Biochemist: The binder covers a largely helical, aromatic and aliphatic face of the target, a helix-turn-helix domain protein.

Target: MPTPKKRRQPPIQTLPDWVLGRSDLTYSSRILLYFVLYNVNLRRRVTLTRLQDASGLAYETLRRALKALKLAGIINQELLGKTRYDGYAYVLNTECLKELGAPHVDSFFRGYKNV

Starting minibinder: SPERRELERSLRALKRVFGPHFDDVRSSVDDILRQLRSGASVAEIKAQLEPLLEFIARELFPPARAQ

Predicted structure:
């Protein structure tokens, strides 16, 4: 049954929609975050090298954008192995996102398209 | 200006990341870049960039779909 048209209902706000509304982020940060969300949705690891290769951003620009996302509580770093020499992957900071009120954090991994 | 440099940098990154997947994104970014280089205002560029980002979000992460 379709929803009534008389009172407009906003679309269900998804995690990407919530991120899109973050005017406090630079465009570079928002683009990088979309890349992270896309790859996390595909269960693929996102390293600094992959972000640099994908975006073409200079290292310092990339570093600043990622730092902003970390300080905003949106992403975090996770060791790929036992030591820092094994490198890091960037991941969603799911607990902090929930504390910030981001919608549908847990279901993001279950409900999005598989190709 | 620093803001114009940031916009150009962001547009190039957007094209590189998502252009191979979406012909419409590539075309739109190229058009916006032409406008920026021809002297379009920062406000005009942002007004075009925001709908493009929304389009990408909707294409990558549709709000609802049957499983």
């Amino acid at each position: 049954m379709p929803t009534p048209k008389k009172r407009r209902q906003p679309p269900i706000q998804t995690l990407p929609d919530w991120v899109l509304g973050r005017s406090d982020l630079t465009y570079s940060s928002r683009i990088l975050l979309y890349f992270v969300l896309y790859n996390v949705n595909l269960r693929r690891r996102v390293t600094l090298t992959r972000l640099q290769d994908a975006s073409g951003l200079a290292y310092e620009t990339l570093r600043r954008a990622l730092k902003a996302l970390k300080l905003a509580g949106i992403i975090n770093q996770e060791l790929l192995g036992k030591t820092r020499y094994d490198g890091y992957a960037y991941v969603l900071n799911t607990e902090c996102l929930k504390e910030l009120g981001a919608p549908h954090v847990d279901s993001f991994f279950r409900g999005y398209k598989n190709v | 200006s620093p803001e114009r440099r940031e916009l150009e940098r962001s547009l190039r990154a957007l094209k590189r990341v998502f252009g191979p997947h979406f012909d419409d994104v590539r075309s739109s970014v190229d058009d916006i870049l032409r406008q920026l280089r021809s002297g379009a205002s920062v406000a005009e560029i942002k007004a075009q960039l925001e709908p493009l980002l929304e389009f990408i979000a909707r294409e990558l992460f549709p709000p609802a779909r049957a499983q």

Structural biologist: Mainly its first and third helices lie against that face. All structures and binding outcomes here are computed, not measured.

Biochemist: Binder R16 hydrogen-bonds to the target's D53 backbone and lies along A54, S55 and G56, while binder K46 rests on target Y27. Would R16->T/K46->Y make the binder better?

Structural biologist: Probably not; it looks far worse, with no reliable placement. Threonine may lack arginine's reach, but either substitution could be responsible.

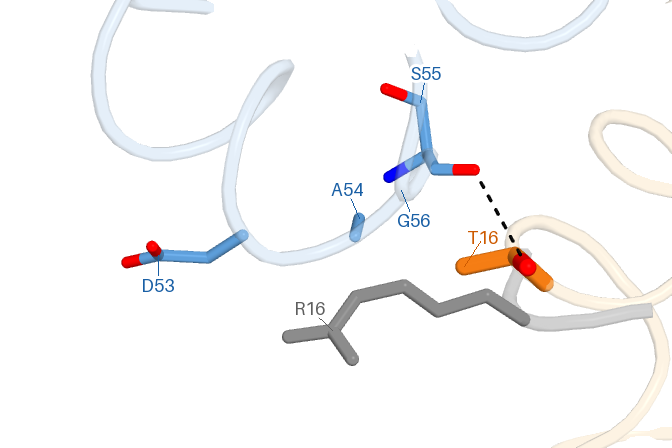
Binder R16->T near target D53, A54, S55 and G56, with the old side chain gray, the new one orange and the target blue. In every panel, a dashed line is a polar contact in that particular model; the text follows the consensus of the predictions, so the two can differ.

Biochemist: Binder R65 has no lasting contact. How would R65->Q change engagement?

Structural biologist: Predicted engagement is about the same. Glutamine finds no steady partner either, so the starting design remains the incumbent.

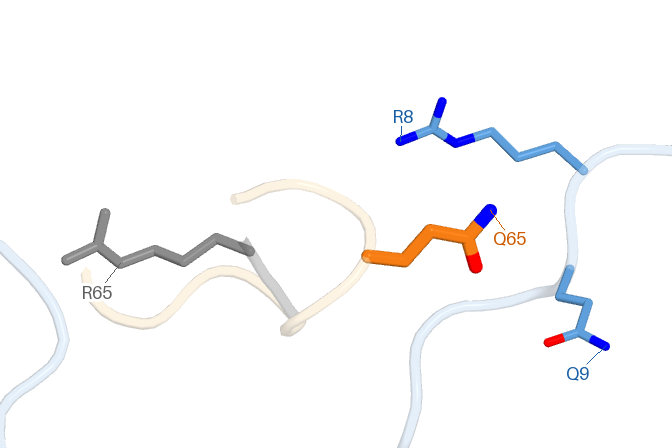
Binder R65->Q with target R8 and Q9, the old binder overlaid on the new pose.

Biochemist: Binder I56 only grazes target Y34. Up, down or flat for I56->V?

Structural biologist: Up, by prediction, making this the incumbent. Valine settles against Y34, perhaps because a smaller side chain lets the helix sit closer.

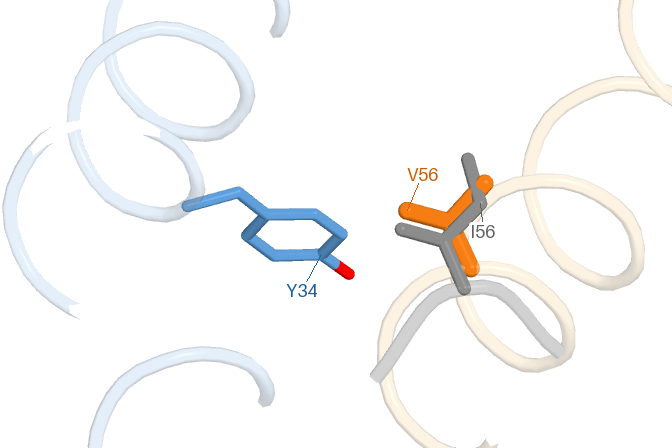
Binder I56->V beside target Y34.

Biochemist: Binder A13 touches target L57, and binder F22 has no steady contact. Does A13->F/F22->M weaken the interaction?

Structural biologist: Yes, in the model. F13 reaches target S28, I31, L32, L57 and L62, while M22 stays unengaged. However, binder R16 loses its hydrogen bond, and both it and V17 leave target A54. The ring may wedge the helix away, though its effect isn't isolated.

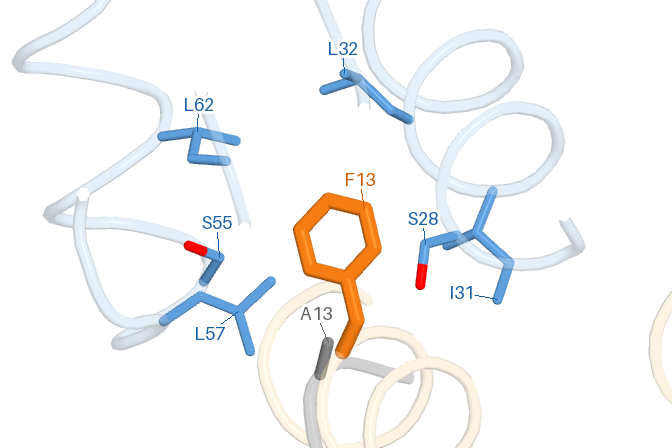
Binder A13->F among target S28, I31, L32, S55, L57 and L62.

Biochemist: Binder F61 sits against target P16, L37, Y38, F108 and Y112. F61->V: keep or toss?

Structural biologist: Either; predicted binding is unaffected, so the incumbent stays. Valine touches just target T14 and P16, but binder F18 and H21 pick up target Y38, which may compensate.

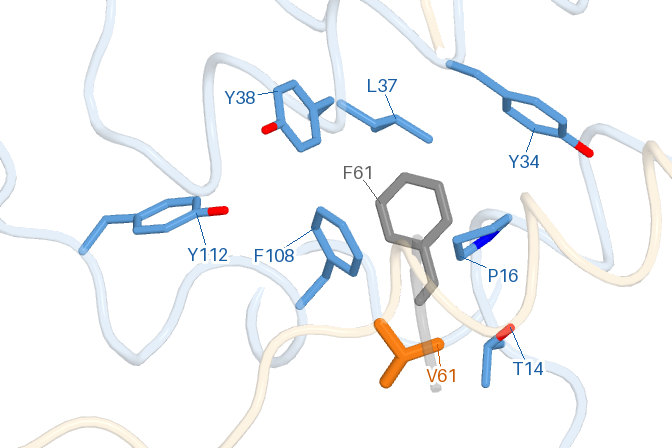
Binder F61->V with target T14, P16, Y34, L37, Y38, F108 and Y112.

Biochemist: Binder S10 touches target Y27 and hydrogen-bonds to S28, while binder E54 skims target Y34. Would S10->A/E54->K improve things?

Structural biologist: Probably, yes, and both carry forward. A10 retains Y27, K54 lies on target L20, and binder E6 gains the target's S28 backbone, although binder E50 loses its salt bridge to target R30. Alanine favors helices and E6 may replace serine's bonding, but the credit can't be divided.

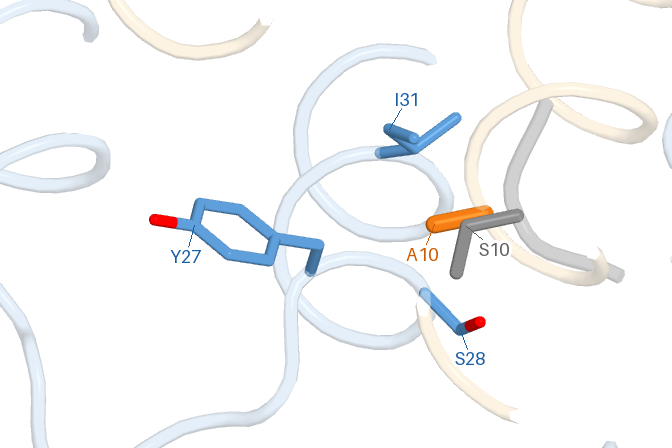
Binder S10->A near target Y27, S28 and I31.

Biochemist: Binder E6 touches target T26 and hydrogen-bonds to S28. Binder L53 nestles among target L20, Y27, I31 and Y34. How would E6->M/L53->F change engagement?

Structural biologist: Predicted engagement weakens greatly, and no convincing pose emerges. Methionine cannot replace the carboxylate's hydrogen bonds, and phenylalanine may crowd the leucine's site.

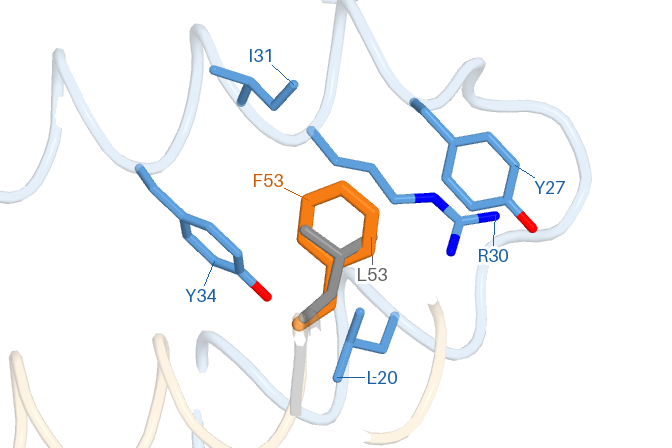
Binder L53->F among target L20, Y27, R30, I31 and Y34.

Biochemist: Binder F18 leans on target Y34, which binder L53 also touches. Up, down or flat for F18->M/L53->A?

Structural biologist: Sharply down in the prediction, with no dependable placement. Shrinking both side chains plausibly hollows out the hydrophobic center.

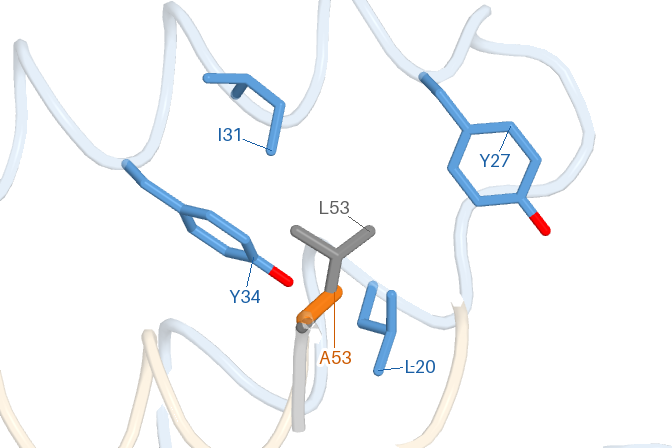
Binder L53->A among target L20, Y27, I31 and Y34.

Biochemist: Returning to binder E6, against target T26 and S28: does E6->D weaken the interaction?

Structural biologist: Yes, it is predicted to. Aspartate keeps those contacts and adds a hydrogen bond to the target's Y27 backbone, but binder L14 loses target I31. The shorter side chain may pull the helix out of position.

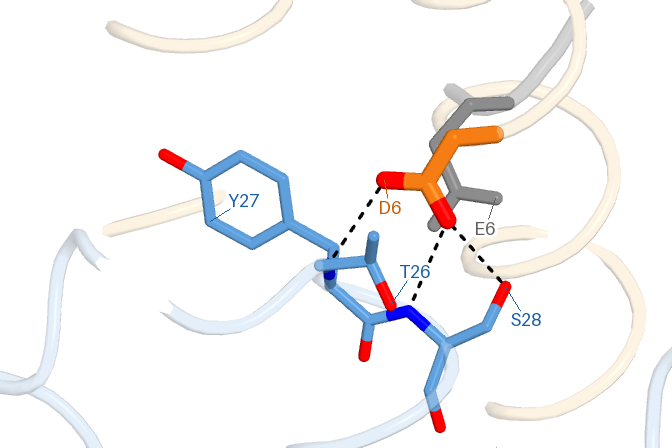
Binder E6->D beside target T26, Y27 and S28.

Biochemist: Binder V17 touches target F35, A54 and S55. Binder H21 hydrogen-bonds to target Y38, binder L60 rests on that ring, and binder F61 meets target P16, L37, Y38 and F108. V17->M/H21->I/L60->I/F61->Y: keep or toss?

Structural biologist: Keep; predicted binding improves, giving a new incumbent. The pose shifts. M17 adds target I31 and L32, I21 lies on Y38, I60 adds P16 and Y34, and Y61 meets P11, T14, P16, S107 and F108. Binder F18 also gains target F35 and Y38. Broader hydrophobic packing likely helps, though no substitution is isolated.

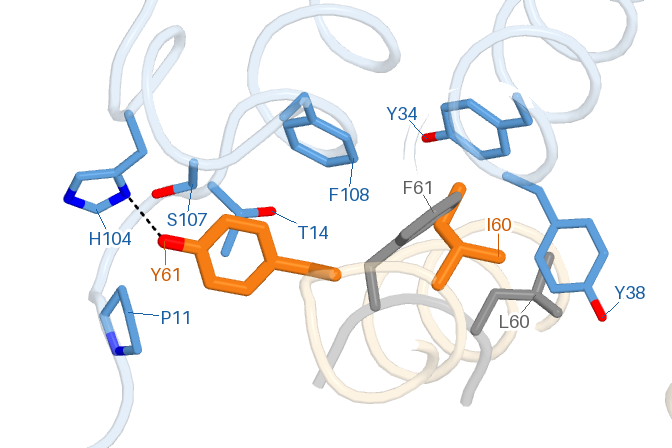
Binder F61->Y and L60->I with target P11, T14, Y34, Y38, H104, S107 and F108.

Biochemist: Binder L53 still contacts target L20, Y27, I31 and Y34. Would L53->Q make the binder better?

Structural biologist: Probably not; it looks worse. Glutamine retains L20 and hydrogen-bonds to target R30, but gives up the rest. A polar bond seems a poor trade for leucine's fit.

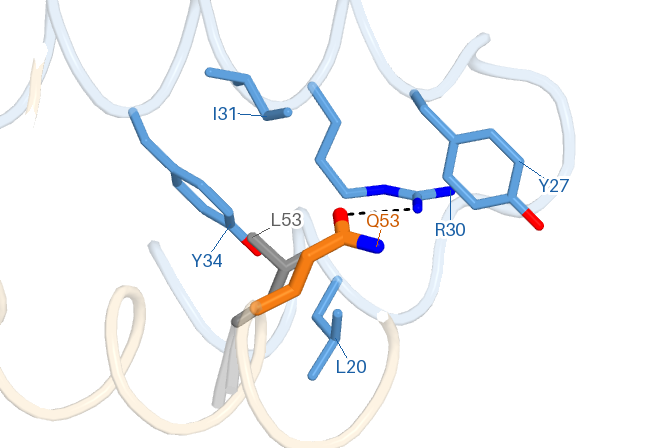
Binder L53->Q among target L20, Y27, R30, I31 and Y34.

Biochemist: Binder E6 bonds to target Y27 and S28, binder R9 lies on target L57 and T61, and binder L14 and L53 share target I31. How would E6->D/R9->Y/L14->V/L53->A change engagement?

Structural biologist: It weakens in the model. D6, Y9 and V14 keep their partners, but A53 retains only target L20. That gap may contribute, as may E6->D, already unfavorable alone.

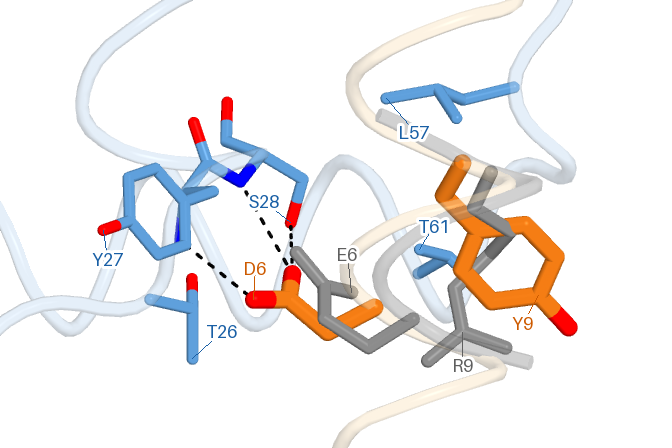
Binder E6->D and R9->Y with target T26, Y27, S28, L57 and T61.

Biochemist: Binder E50 hydrogen-bonds to and rests on target Y27, binder L53 fills its hydrophobic site, binder Y61 spans target P11, T14, P16, S107 and F108, and binder A64 has no steady contact. Up, down or flat for E50->D/L53->A/Y61->N/A64->L?

Structural biologist: Down, as computed. D50 keeps only the hydrogen bond, A53 only target L20, and N61 only T14 and P16, while L64 stays free. Lost packing is a likely cause, but I can't assign it to one position.

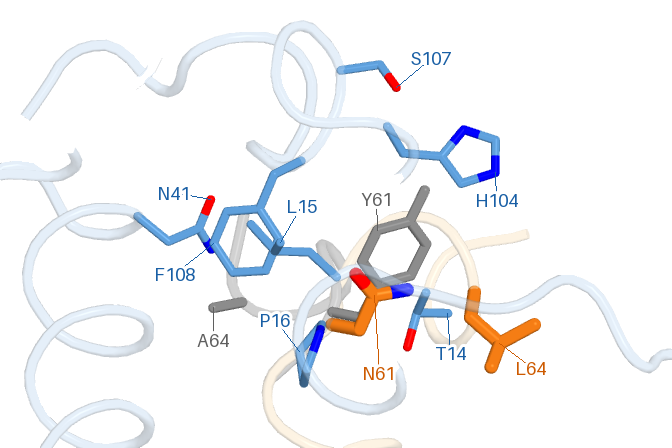
Binder Y61->N and A64->L with target T14, L15, P16, N41, H104, S107 and F108.

Biochemist: Binder E6 bonds to target Y27 and S28, binder A13 touches target L57, binder K46 rests on target Y27, and binder P62 brushes target N41. Does E6->L/A13->R/K46->F/P62->F weaken the interaction?

Structural biologist: Yes, severely in the prediction, and the binder sits differently. L6 meets target S28, I31 and L57; R13 reaches D53 and A54; F46 meets Y27, R30 and I31; and F62 touches T14. Losing the glutamate's hydrogen bonds may help dislodge the original pose.

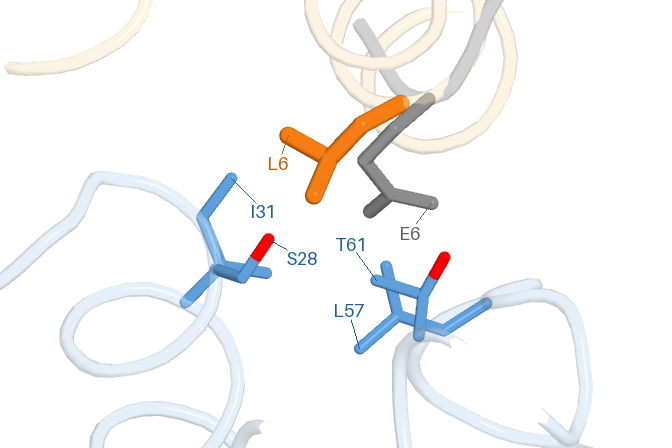
Binder E6->L with target S28, I31, L57 and T61, the old binder overlaid on the new pose.

Biochemist: Binder M17 fits among target I31, L32, F35, A54 and S55. M17->W: keep or toss?

Structural biologist: Toss; predicted binding worsens. Tryptophan gains target L62 but leaves A54 and S55, and binder A13 loses target L57. The rigid ring probably fits less well than flexible methionine.

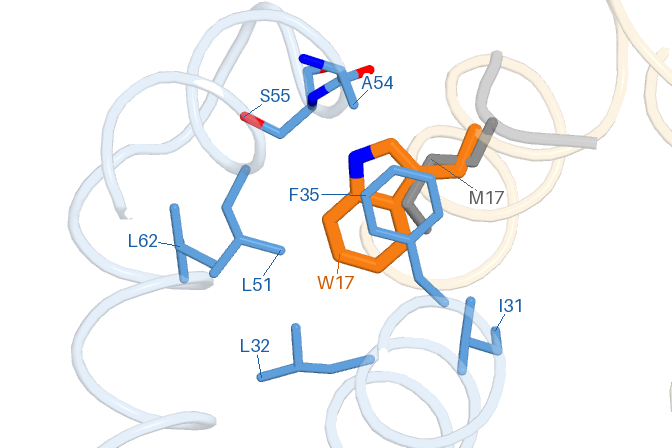
Binder M17->W among target I31, L32, F35, L51, A54, S55 and L62.

Biochemist: Binder L49 lies against target Y27. Would L49->Y be an improvement?

Structural biologist: Probably not; it looks worse. Tyrosine still touches Y27, but that residue's hydrogen bond passes from binder E50 to E3, and binder M17 loses target I31. The added bulk may disturb neighboring contacts.

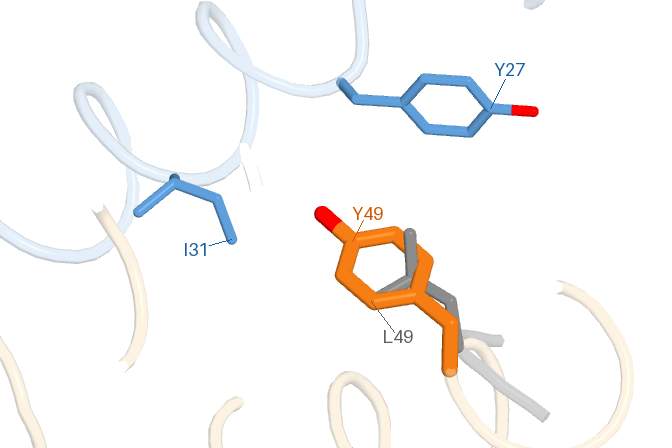
Binder L49->Y beside target Y27 and I31.

Biochemist: Binder F18 contacts target Y34, F35 and Y38. How would F18->R change engagement?

Structural biologist: Modelled engagement weakens. Arginine merely grazes Y38, although binder F22 moves onto target F35 and Y38. This aromatic patch appears to prefer a nonpolar ring to a charge.

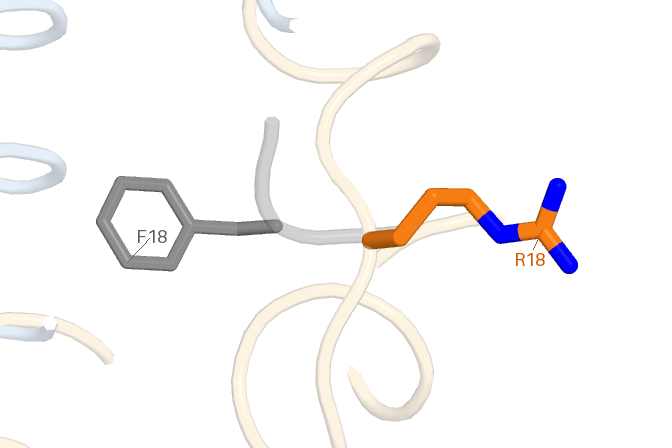
Binder F18->R, the old binder overlaid on the new pose.

Biochemist: Binder R65 now hydrogen-bonds to the target's S107 backbone. Up, down or flat for R65->N?

Structural biologist: Flat, by prediction, so the incumbent stays. Asparagine has no steady contact, suggesting that this peripheral bond contributes little.

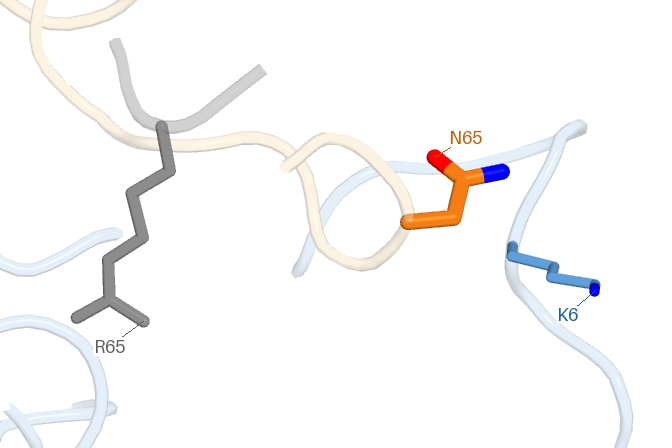
Binder R65->N with target K6, the old binder overlaid on the new pose.

Biochemist: Which design is best overall?

Structural biologist: The one carrying I56->V, S10->A/E54->K and V17->M/H21->I/L60->I/F61->Y. It has a confidently modelled interface and is predicted to bind far better than the start.

Final minibinder: SPERRELERALRALKRMFGPIFDDVRSSVDDILRQLRSGASVAEIKAQLEPLLKFVAREIYPPARAQ

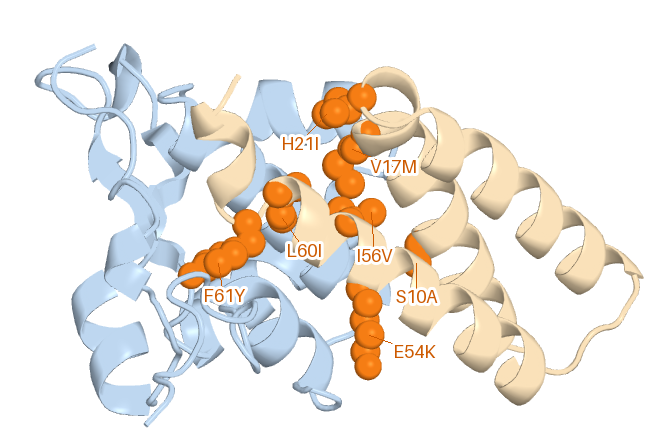
The final complex, with the target pale blue, the binder pale orange and side chains differing from the start as orange spheres.

Biochemist: What does this target want from a binder?

Structural biologist: The predictions favor a closely fitted hydrophobic center. That means leucine at binder position 53 against target L20, Y27, I31 and Y34, flexible methionine at 17 beside target I31, L32 and F35, and phenylalanine at 18 on target Y34, F35 and Y38. Compact binder L49 and V56 suit target Y27 and Y34 respectively.

At the edges, they favor glutamate at binder position 6 for target Y27 and S28. Binder R16, bonding to the target's D53 and A54 backbone, seems worth retaining, though it never changes alone. Binder A10, K54, I21, I60 and Y61 have support only within groups, and positions 61 and 65 tolerate some change.

The predictions argue against shortening binder E6, putting polar or charged groups at 53 or 18, and adding bulky rings at 17, 49 and possibly 13. A new contact seems to help little when it displaces the packing around it.